Remodelling a minibinder against the toxin YoeB

The target was the toxin YoeB from Candidatus Daviesbacteria, or possibly one domain of it: MNLDPLRPKTVKYLQNHNLTTKFEKQVELLLRDFRHPGLHNELLEPKEFGVRSFRINRSYRALFIYDQDMDTIRIVKITKHYQ

The starting design was a helical minibinder of 65 residues: MADLSKMTDEELAEELKAEFGEEGRRSFEWLRSLSDDDLEVIADRIKPIAARNPEFLAEFRRRRQ

The predicted pose of the binder on its target:
Amino acid sequence: MNLDPLRPKTVKYLQNHNLTTKFEKQVELLLRDFRHPGLHNELLEPKEFGVRSFRINRSYRALFIYDQDMDTIRIVKITKHYQ
Amino acid sequence: MADLSKMTDEELAEELKAEFGEEGRRSFEWLRSLSDDDLEVIADRIKPIAARNPEFLAEFRRRRQ
């Protein structure tokens, strides 16, 4: 399982919100153990799209998909988790 | 189905609820937050829905531009 390279906009967003190190740690965990409880990996509605989120920290989540054909995680966007 | 191009965001959210239930309504906010770049990441996942609801995706794209 691999991570698709982040788009420049995603890299900048992580940097601007001081999320880069925590994001990298959580992605390492995701790639090792997709269902690790600390990720809070959730399938979003509509479930038919296959879009998931994982926790970066208390305030932020990453939206992503798993591309089964390429065995690859692709980040859709970083979003603030509303309380 | 009503003309989606004339609906407010709230009316469109109600149509999502009617089509997909309350969770469909909640998904409206994160879907509308996606840029065209973001949507391209999930394009293949959206195609089956577009086949059933062709106006739905076209309206989302129009409103995001």

The site on the target combined a loop and short helix, running from Glu45 to Val51, with strands carrying Ile65, Tyr66, Val76 and Lys77. Acidic Glu45 and Glu48 lay toward one side, basic Arg7 and Lys9 toward the other. The binder met this surface mainly with its second and third helices.

All structures and binding effects described here were computed, and none was measured. Each step made one or two swaps in the working design, the best so far, and was judged against it.

The first step, Trp30Phe in the binder's second helix, raised predicted affinity. Tryptophan had packed against target Leu44, Phe49 and Val51 and hydrogen-bonded to the backbone of Glu45. Phenylalanine gave up that bond and settled against Pro46, Phe49 and Val51, while binder Ser27 gained a hydrogen bond to target Glu48. The smaller ring probably let the helix seat better, even though contacts with target Lys77 were lost. The swap was kept.

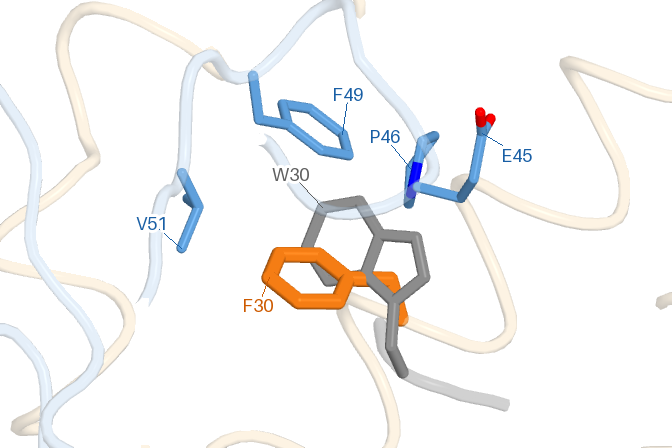
Trp30Phe with the old binder laid onto the new pose, showing the old side chain in gray, the new one in orange, and target Glu45, Pro46, Phe49 and Val51 in blue. Throughout, dashed lines are the polar contacts of just the one model drawn; the discussion ignores those that don't recur across predictions.

Asp37Ser, in the third helix, was predicted to be neutral. Serine preserved the backbone hydrogen bond to target Arg7 and added hydrogen bonds to Arg7 and Lys9, but binder Ser27 lost its bond to target Glu48. Gains and losses may have cancelled, and Asp37 stayed.

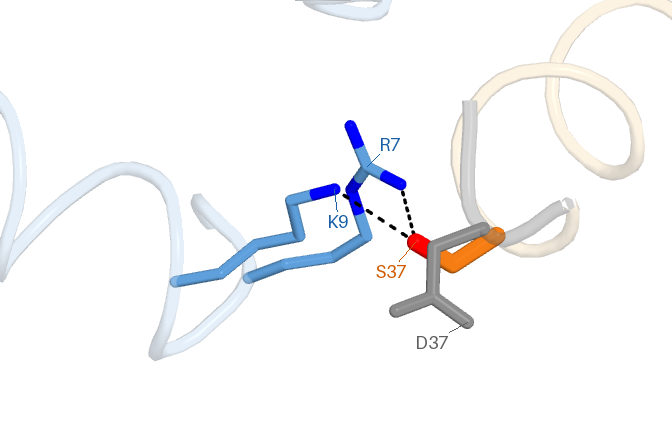
Asp37Ser beside target Arg7 and Lys9.

With Val41Tyr, predicted affinity fell sharply. This third-helix valine had rested against target Arg7 and Val76, whereas the tyrosine variant could not be placed reliably on the target. A large, rigid ring was probably too much for the space.

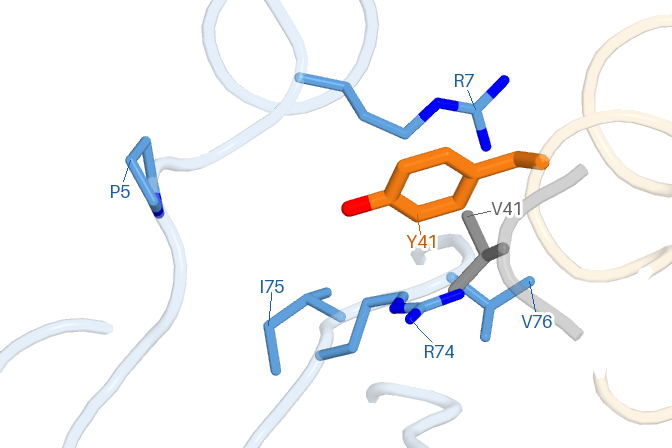
Val41Tyr near target Arg7, Arg74 and Val76.

Arg26Lys + Asp38Glu gave a predicted gain. In the second helix, Arg26 had formed a salt bridge with target Glu45, while lysine only grazed Pro46. In the third, Asp38 had paired with target Arg7 and Lys9, while the longer glutamate lay against Val76 and Lys77, and binder Asp37 took up a salt bridge with Arg7. This may have spread the acidic groups better over the basic patch, though neither swap was tested alone. Both were carried forward.

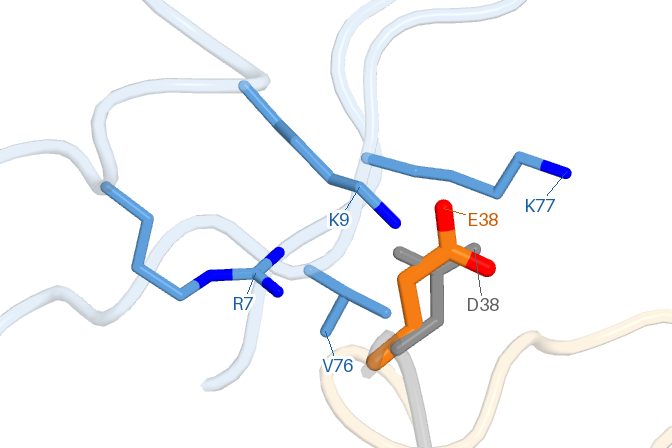
Asp38Glu among target Arg7, Lys9, Val76 and Lys77.

Glu23Lys was predicted to be deleterious. This second-helix glutamate sat close to target Glu45 and Glu48, so a positive charge might have been expected to help. Lysine, however, found no lasting partner. The pose shifted, and both Ser27 and Ile49 of the binder lost contact with target Glu48.

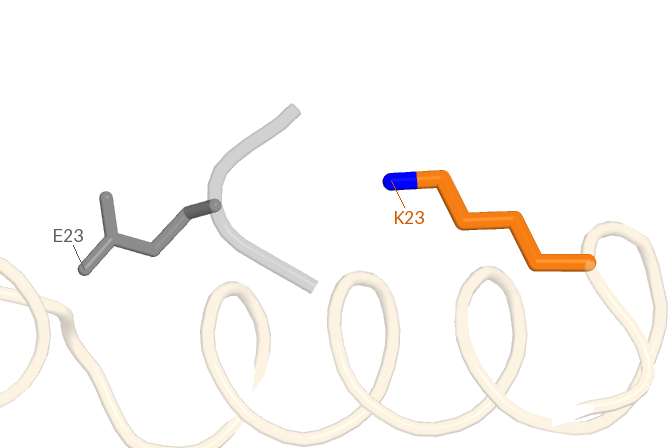
Glu23Lys with the old binder laid onto the new pose, and no target residue near enough to draw.

A large predicted loss followed Glu23Tyr + Ile46Phe. Tyrosine replaced the like-charge approach with packing against target Pro46 and Glu48, and the new phenylalanine in the third helix touched target Phe49, as isoleucine had. The hydrogen bond from binder Ser27 disappeared. Either added ring could have disturbed the fit.

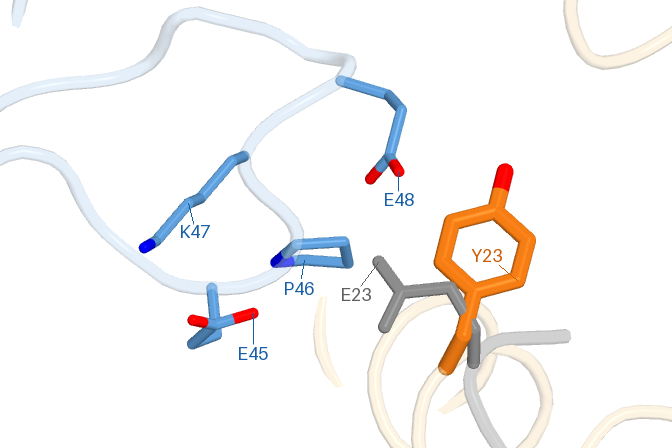
Glu23Tyr beside target Glu45, Pro46, Lys47 and Glu48.

Predicted affinity decreased with Ala13Ile + Glu38Asp. Binder position 13, in the first helix, made no stable target contact with either side chain. Aspartate at 38 left target Val76 and Lys77 and returned to Arg7 and Lys9, and binder Asp37 lost its salt bridges to both. The two aspartates apparently competed for the same partners. This supported glutamate at 38, although an indirect effect of Ile13 could not be excluded.

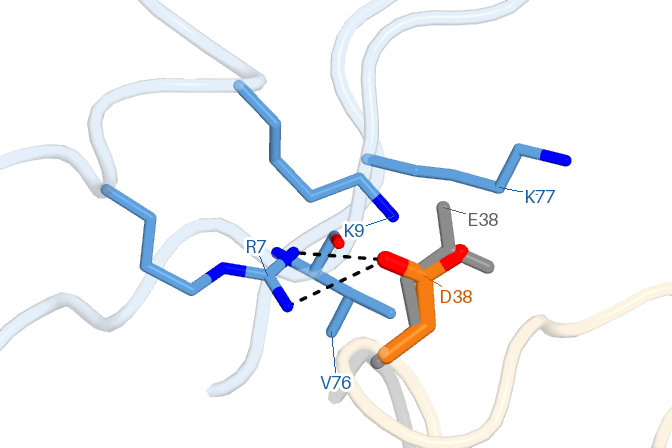
Glu38Asp among target Arg7, Lys9, Val76 and Lys77.

The calculation strongly disfavored Phe30Ile. Phenylalanine had spanned target Pro46, Phe49 and Val51, and with isoleucine no dependable pose emerged. Hydrophobicity alone was evidently insufficient, perhaps because a short, branched side chain could not cover the patch as a flat ring did.

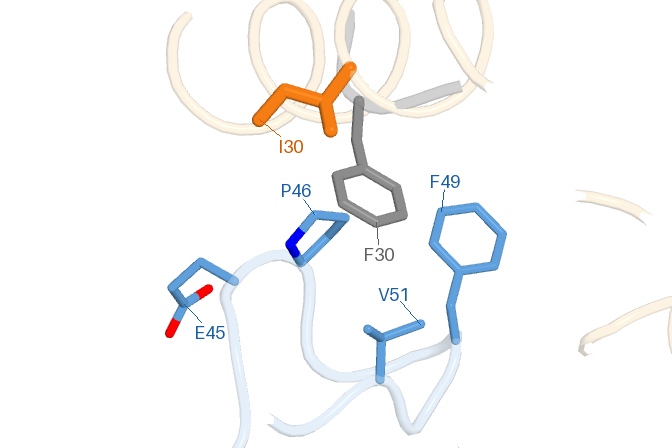
Phe30Ile with the variant laid onto the earlier pose, near target Pro46, Phe49 and Val51.

Leu31Glu, also in the second helix, lowered predicted affinity steeply. Leucine had packed against target Phe49, which glutamate scarcely reached, and the bond between binder Ser27 and target Glu48 was lost. The likely cost was trading a nonpolar contact for a carboxylate, which is hard to strip of water, beside an aromatic ring.

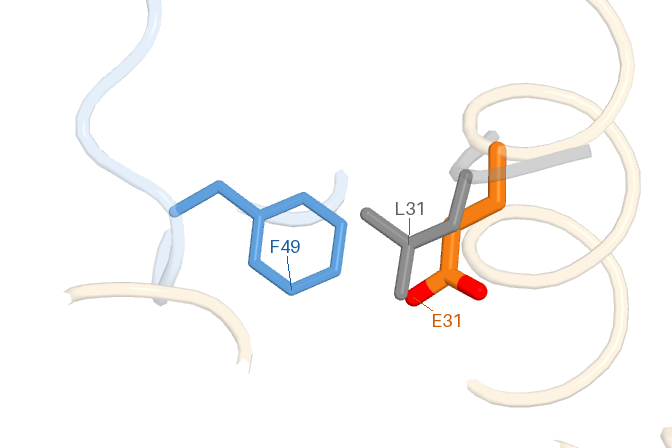
Leu31Glu next to target Phe49.

Val41Leu + Arg45Lys brought a predicted loss. Leucine kept valine's contacts with target Arg74 and Val76, and added packing on Arg7 and a backbone hydrogen bond to Arg74. Lysine, a turn further along the third helix, still lay against target Phe49 and Ile65 but lacked arginine's hydrogen bonds to the backbone of Phe49 and Tyr66. A guanidinium group can bridge separated acceptors more readily than an amine, so these lost bonds were a plausible cause, though the swaps were not separated.

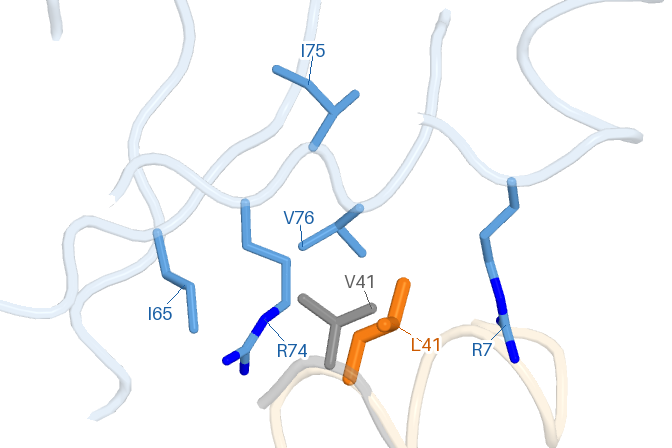
Val41Leu near target Arg7, Ile65, Arg74 and Val76.

For Glu23Leu, the predicted loss was large. Leucine removed the like-charge approach and packed against target Pro46 and Glu48, but binder Ser27 and Ile49 again lost their hold on Glu48. Replacing Glu23 seemed to unsettle this edge of the interface. The contacts did not fully explain it, since the Ser27 bond had also been lost in the neutral Asp37Ser step.

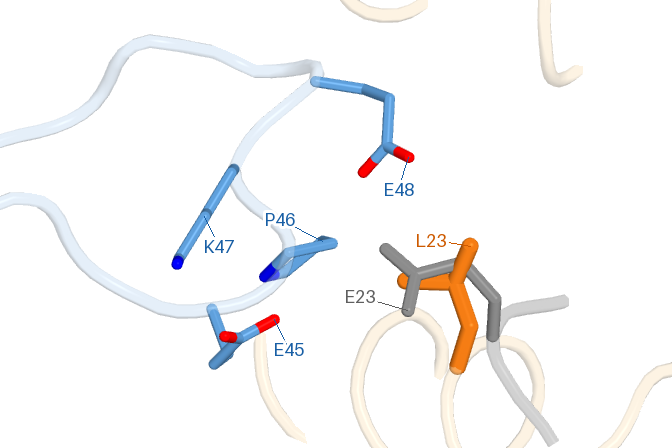
Glu23Leu beside target Glu45, Pro46, Lys47 and Glu48.

Glu38Trp + Arg45Ile was predicted to be severely deleterious, and the variant had no convincing placement. Tryptophan put a bulky, uncharged ring where glutamate had met target Val76 and Lys77. Isoleucine could not supply arginine's hydrogen bonds to the target backbone. Either change might have been enough.

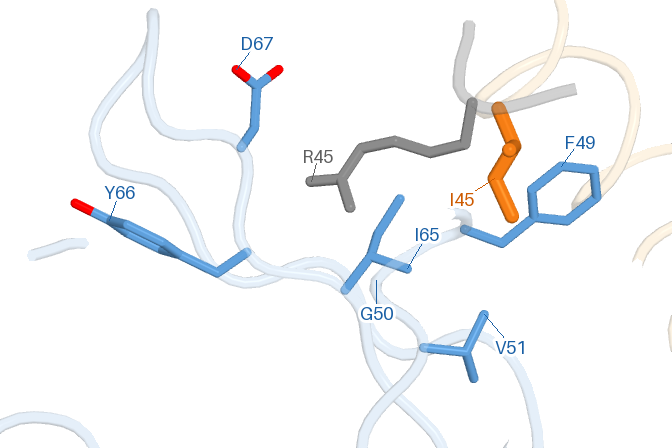
Arg45Ile near target Phe49, Val51, Ile65 and Tyr66.

Restoring the original residue with Phe30Trp caused a large drop in predicted affinity. Tryptophan regained its hydrogen bond to the backbone of target Glu45 and still touched Phe49 and Val51, but it lost Pro46, and binder Ser27 let go of target Glu48. As in the first step, the fit of the smaller ring appeared to matter more than the tryptophan's hydrogen bond.

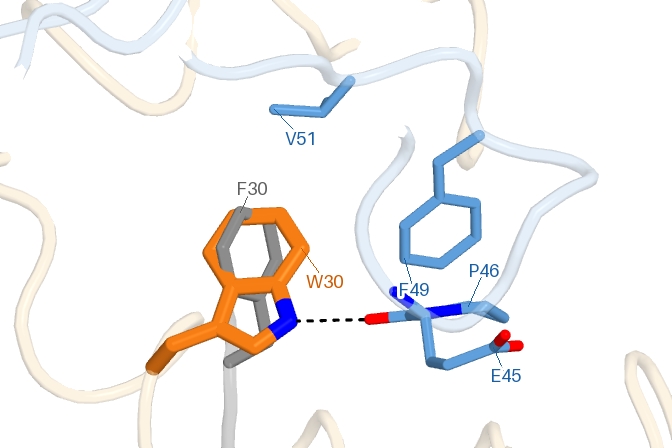
Phe30Trp against target Glu45, Pro46, Phe49 and Val51.

Predicted affinity fell far with Glu23Ser + Glu38Arg, and no trustworthy pose was found. Serine removed the acid near target Glu45 and Glu48, while arginine put a positive charge where glutamate had lain against target Lys77. Repulsion there was plausible, but the other replacements of Glu23 had also fared poorly, so the cause remained open.

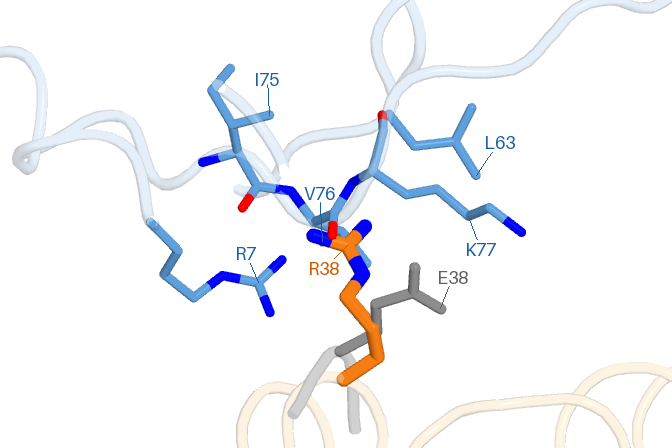
Glu38Arg with the variant laid onto the earlier pose, near target Arg7, Val76 and Lys77.

Arg45Tyr was heavily disfavored by the calculation. Arginine had both packed against target Phe49 and Ile65 and bonded to the backbone of Phe49 and Tyr66, whereas tyrosine left the binding mode uncertain. This single swap showed that the position mattered in its own right, probably because a rigid phenol could not match arginine's reach and multiple donors.

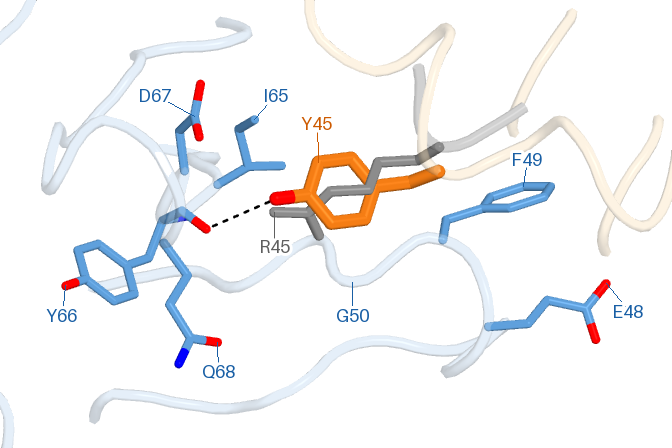
Arg45Tyr near target Phe49, Ile65, Tyr66 and Asp67.

Ile49Phe, in the binder's third helix, was predicted to be beneficial. Both side chains packed against target Glu48 and Phe49, so the partners did not change. The broader aromatic face may have covered the target's own phenylalanine more fully. The swap entered the working design.

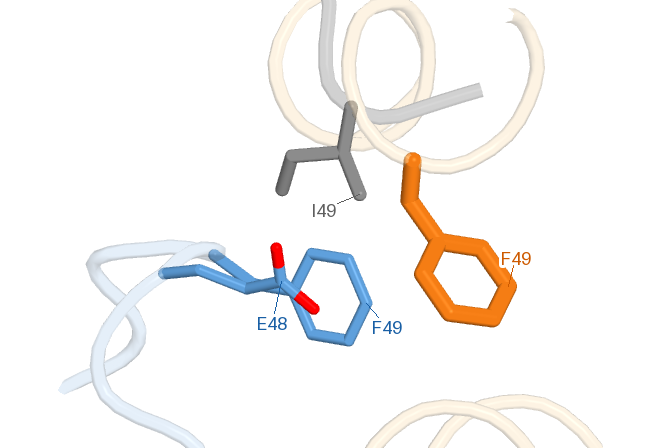
Binder Ile49Phe against target Glu48 and Phe49.

Predicted affinity increased with Ser27Gln + Leu57Tyr. Glutamine, in the second helix, kept serine's hydrogen bond to target Glu48 and its packing on Phe49, and also reached Pro46. Binder Phe49 lost contact with target Glu48. Position 57, in the fourth helix, had no steady partner on the target before or after. Glutamine was thus the more direct explanation, but tyrosine could have acted through the fold. Both swaps were retained.

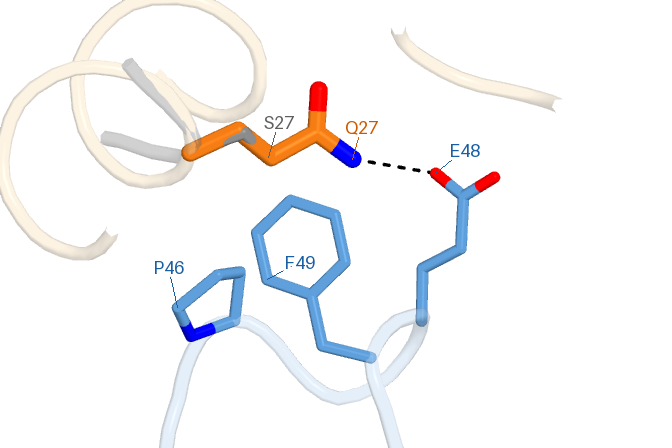
Ser27Gln against target Pro46, Glu48 and Phe49.

Gln27His + Phe49Leu produced a large predicted loss. Histidine kept glutamine's contacts with target Pro46, Glu48 and Phe49. Leucine still packed on target Phe49 and also touched Glu48, while binder Ile42 lost target Val51. Removing the aromatic ring may have contributed, but such modest contact changes did not account for the size of the effect.

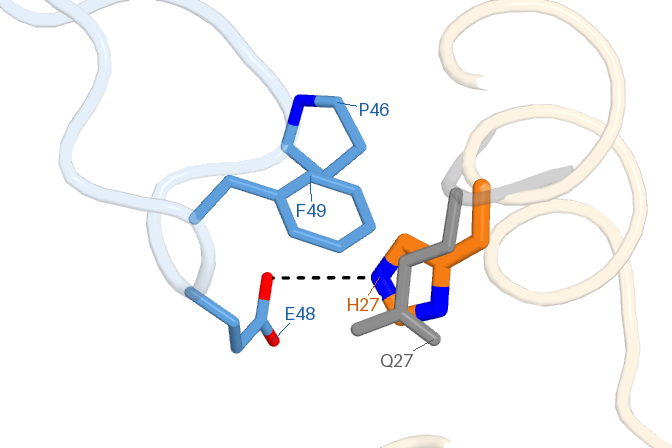
Gln27His against target Pro46, Glu48 and Phe49.

The best design overall therefore carried Arg26Lys + Ser27Gln + Trp30Phe + Asp38Glu + Ile49Phe + Leu57Tyr. Its interface was modelled with confidence, and its predicted affinity was far above that of the starting design.

Its sequence was: MADLSKMTDEELAEELKAEFGEEGRKQFEFLRSLSDDELEVIADRIKPFAARNPEFYAEFRRRRQ

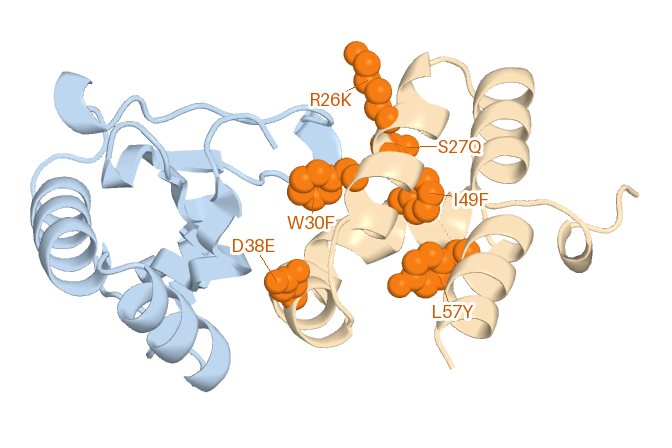
The final complex, with the target in pale blue, the binder in pale orange, and side chains that differ from the start as orange spheres.

Taken together, the predictions favored a binder that enclosed target Phe49 and the neighboring Pro46 and Val51 with well-fitted nonpolar side chains. On the binder, this meant phenylalanine at 30 rather than tryptophan or isoleucine, leucine at 31 rather than an acid, and phenylalanine at 49, with Ile42 covering target Val51. Binder position 41 appeared to need a compact side chain against target Val76. Arginine was preferred at binder position 45, where it combined packing with hydrogen bonds to the target backbone.

Around this core, the calculations favored polar side chains of suitable reach. Binder Gln27 hydrogen-bonded to target Glu48, which also formed a salt bridge with binder Arg52. On the basic side, binder Asp37 paired with target Lys9, although serine served about as well, and binder Glu38 paired with target Lys77. The evidence for Gln27 and Glu38 came only from paired swaps.

The predictions argued against tyrosine at binder positions 41 and 45 and, less conclusively, against tryptophan or arginine at 38. They also argued against replacing binder Glu23: despite its acidic neighbors on the target, every variant that lacked it had lower predicted affinity.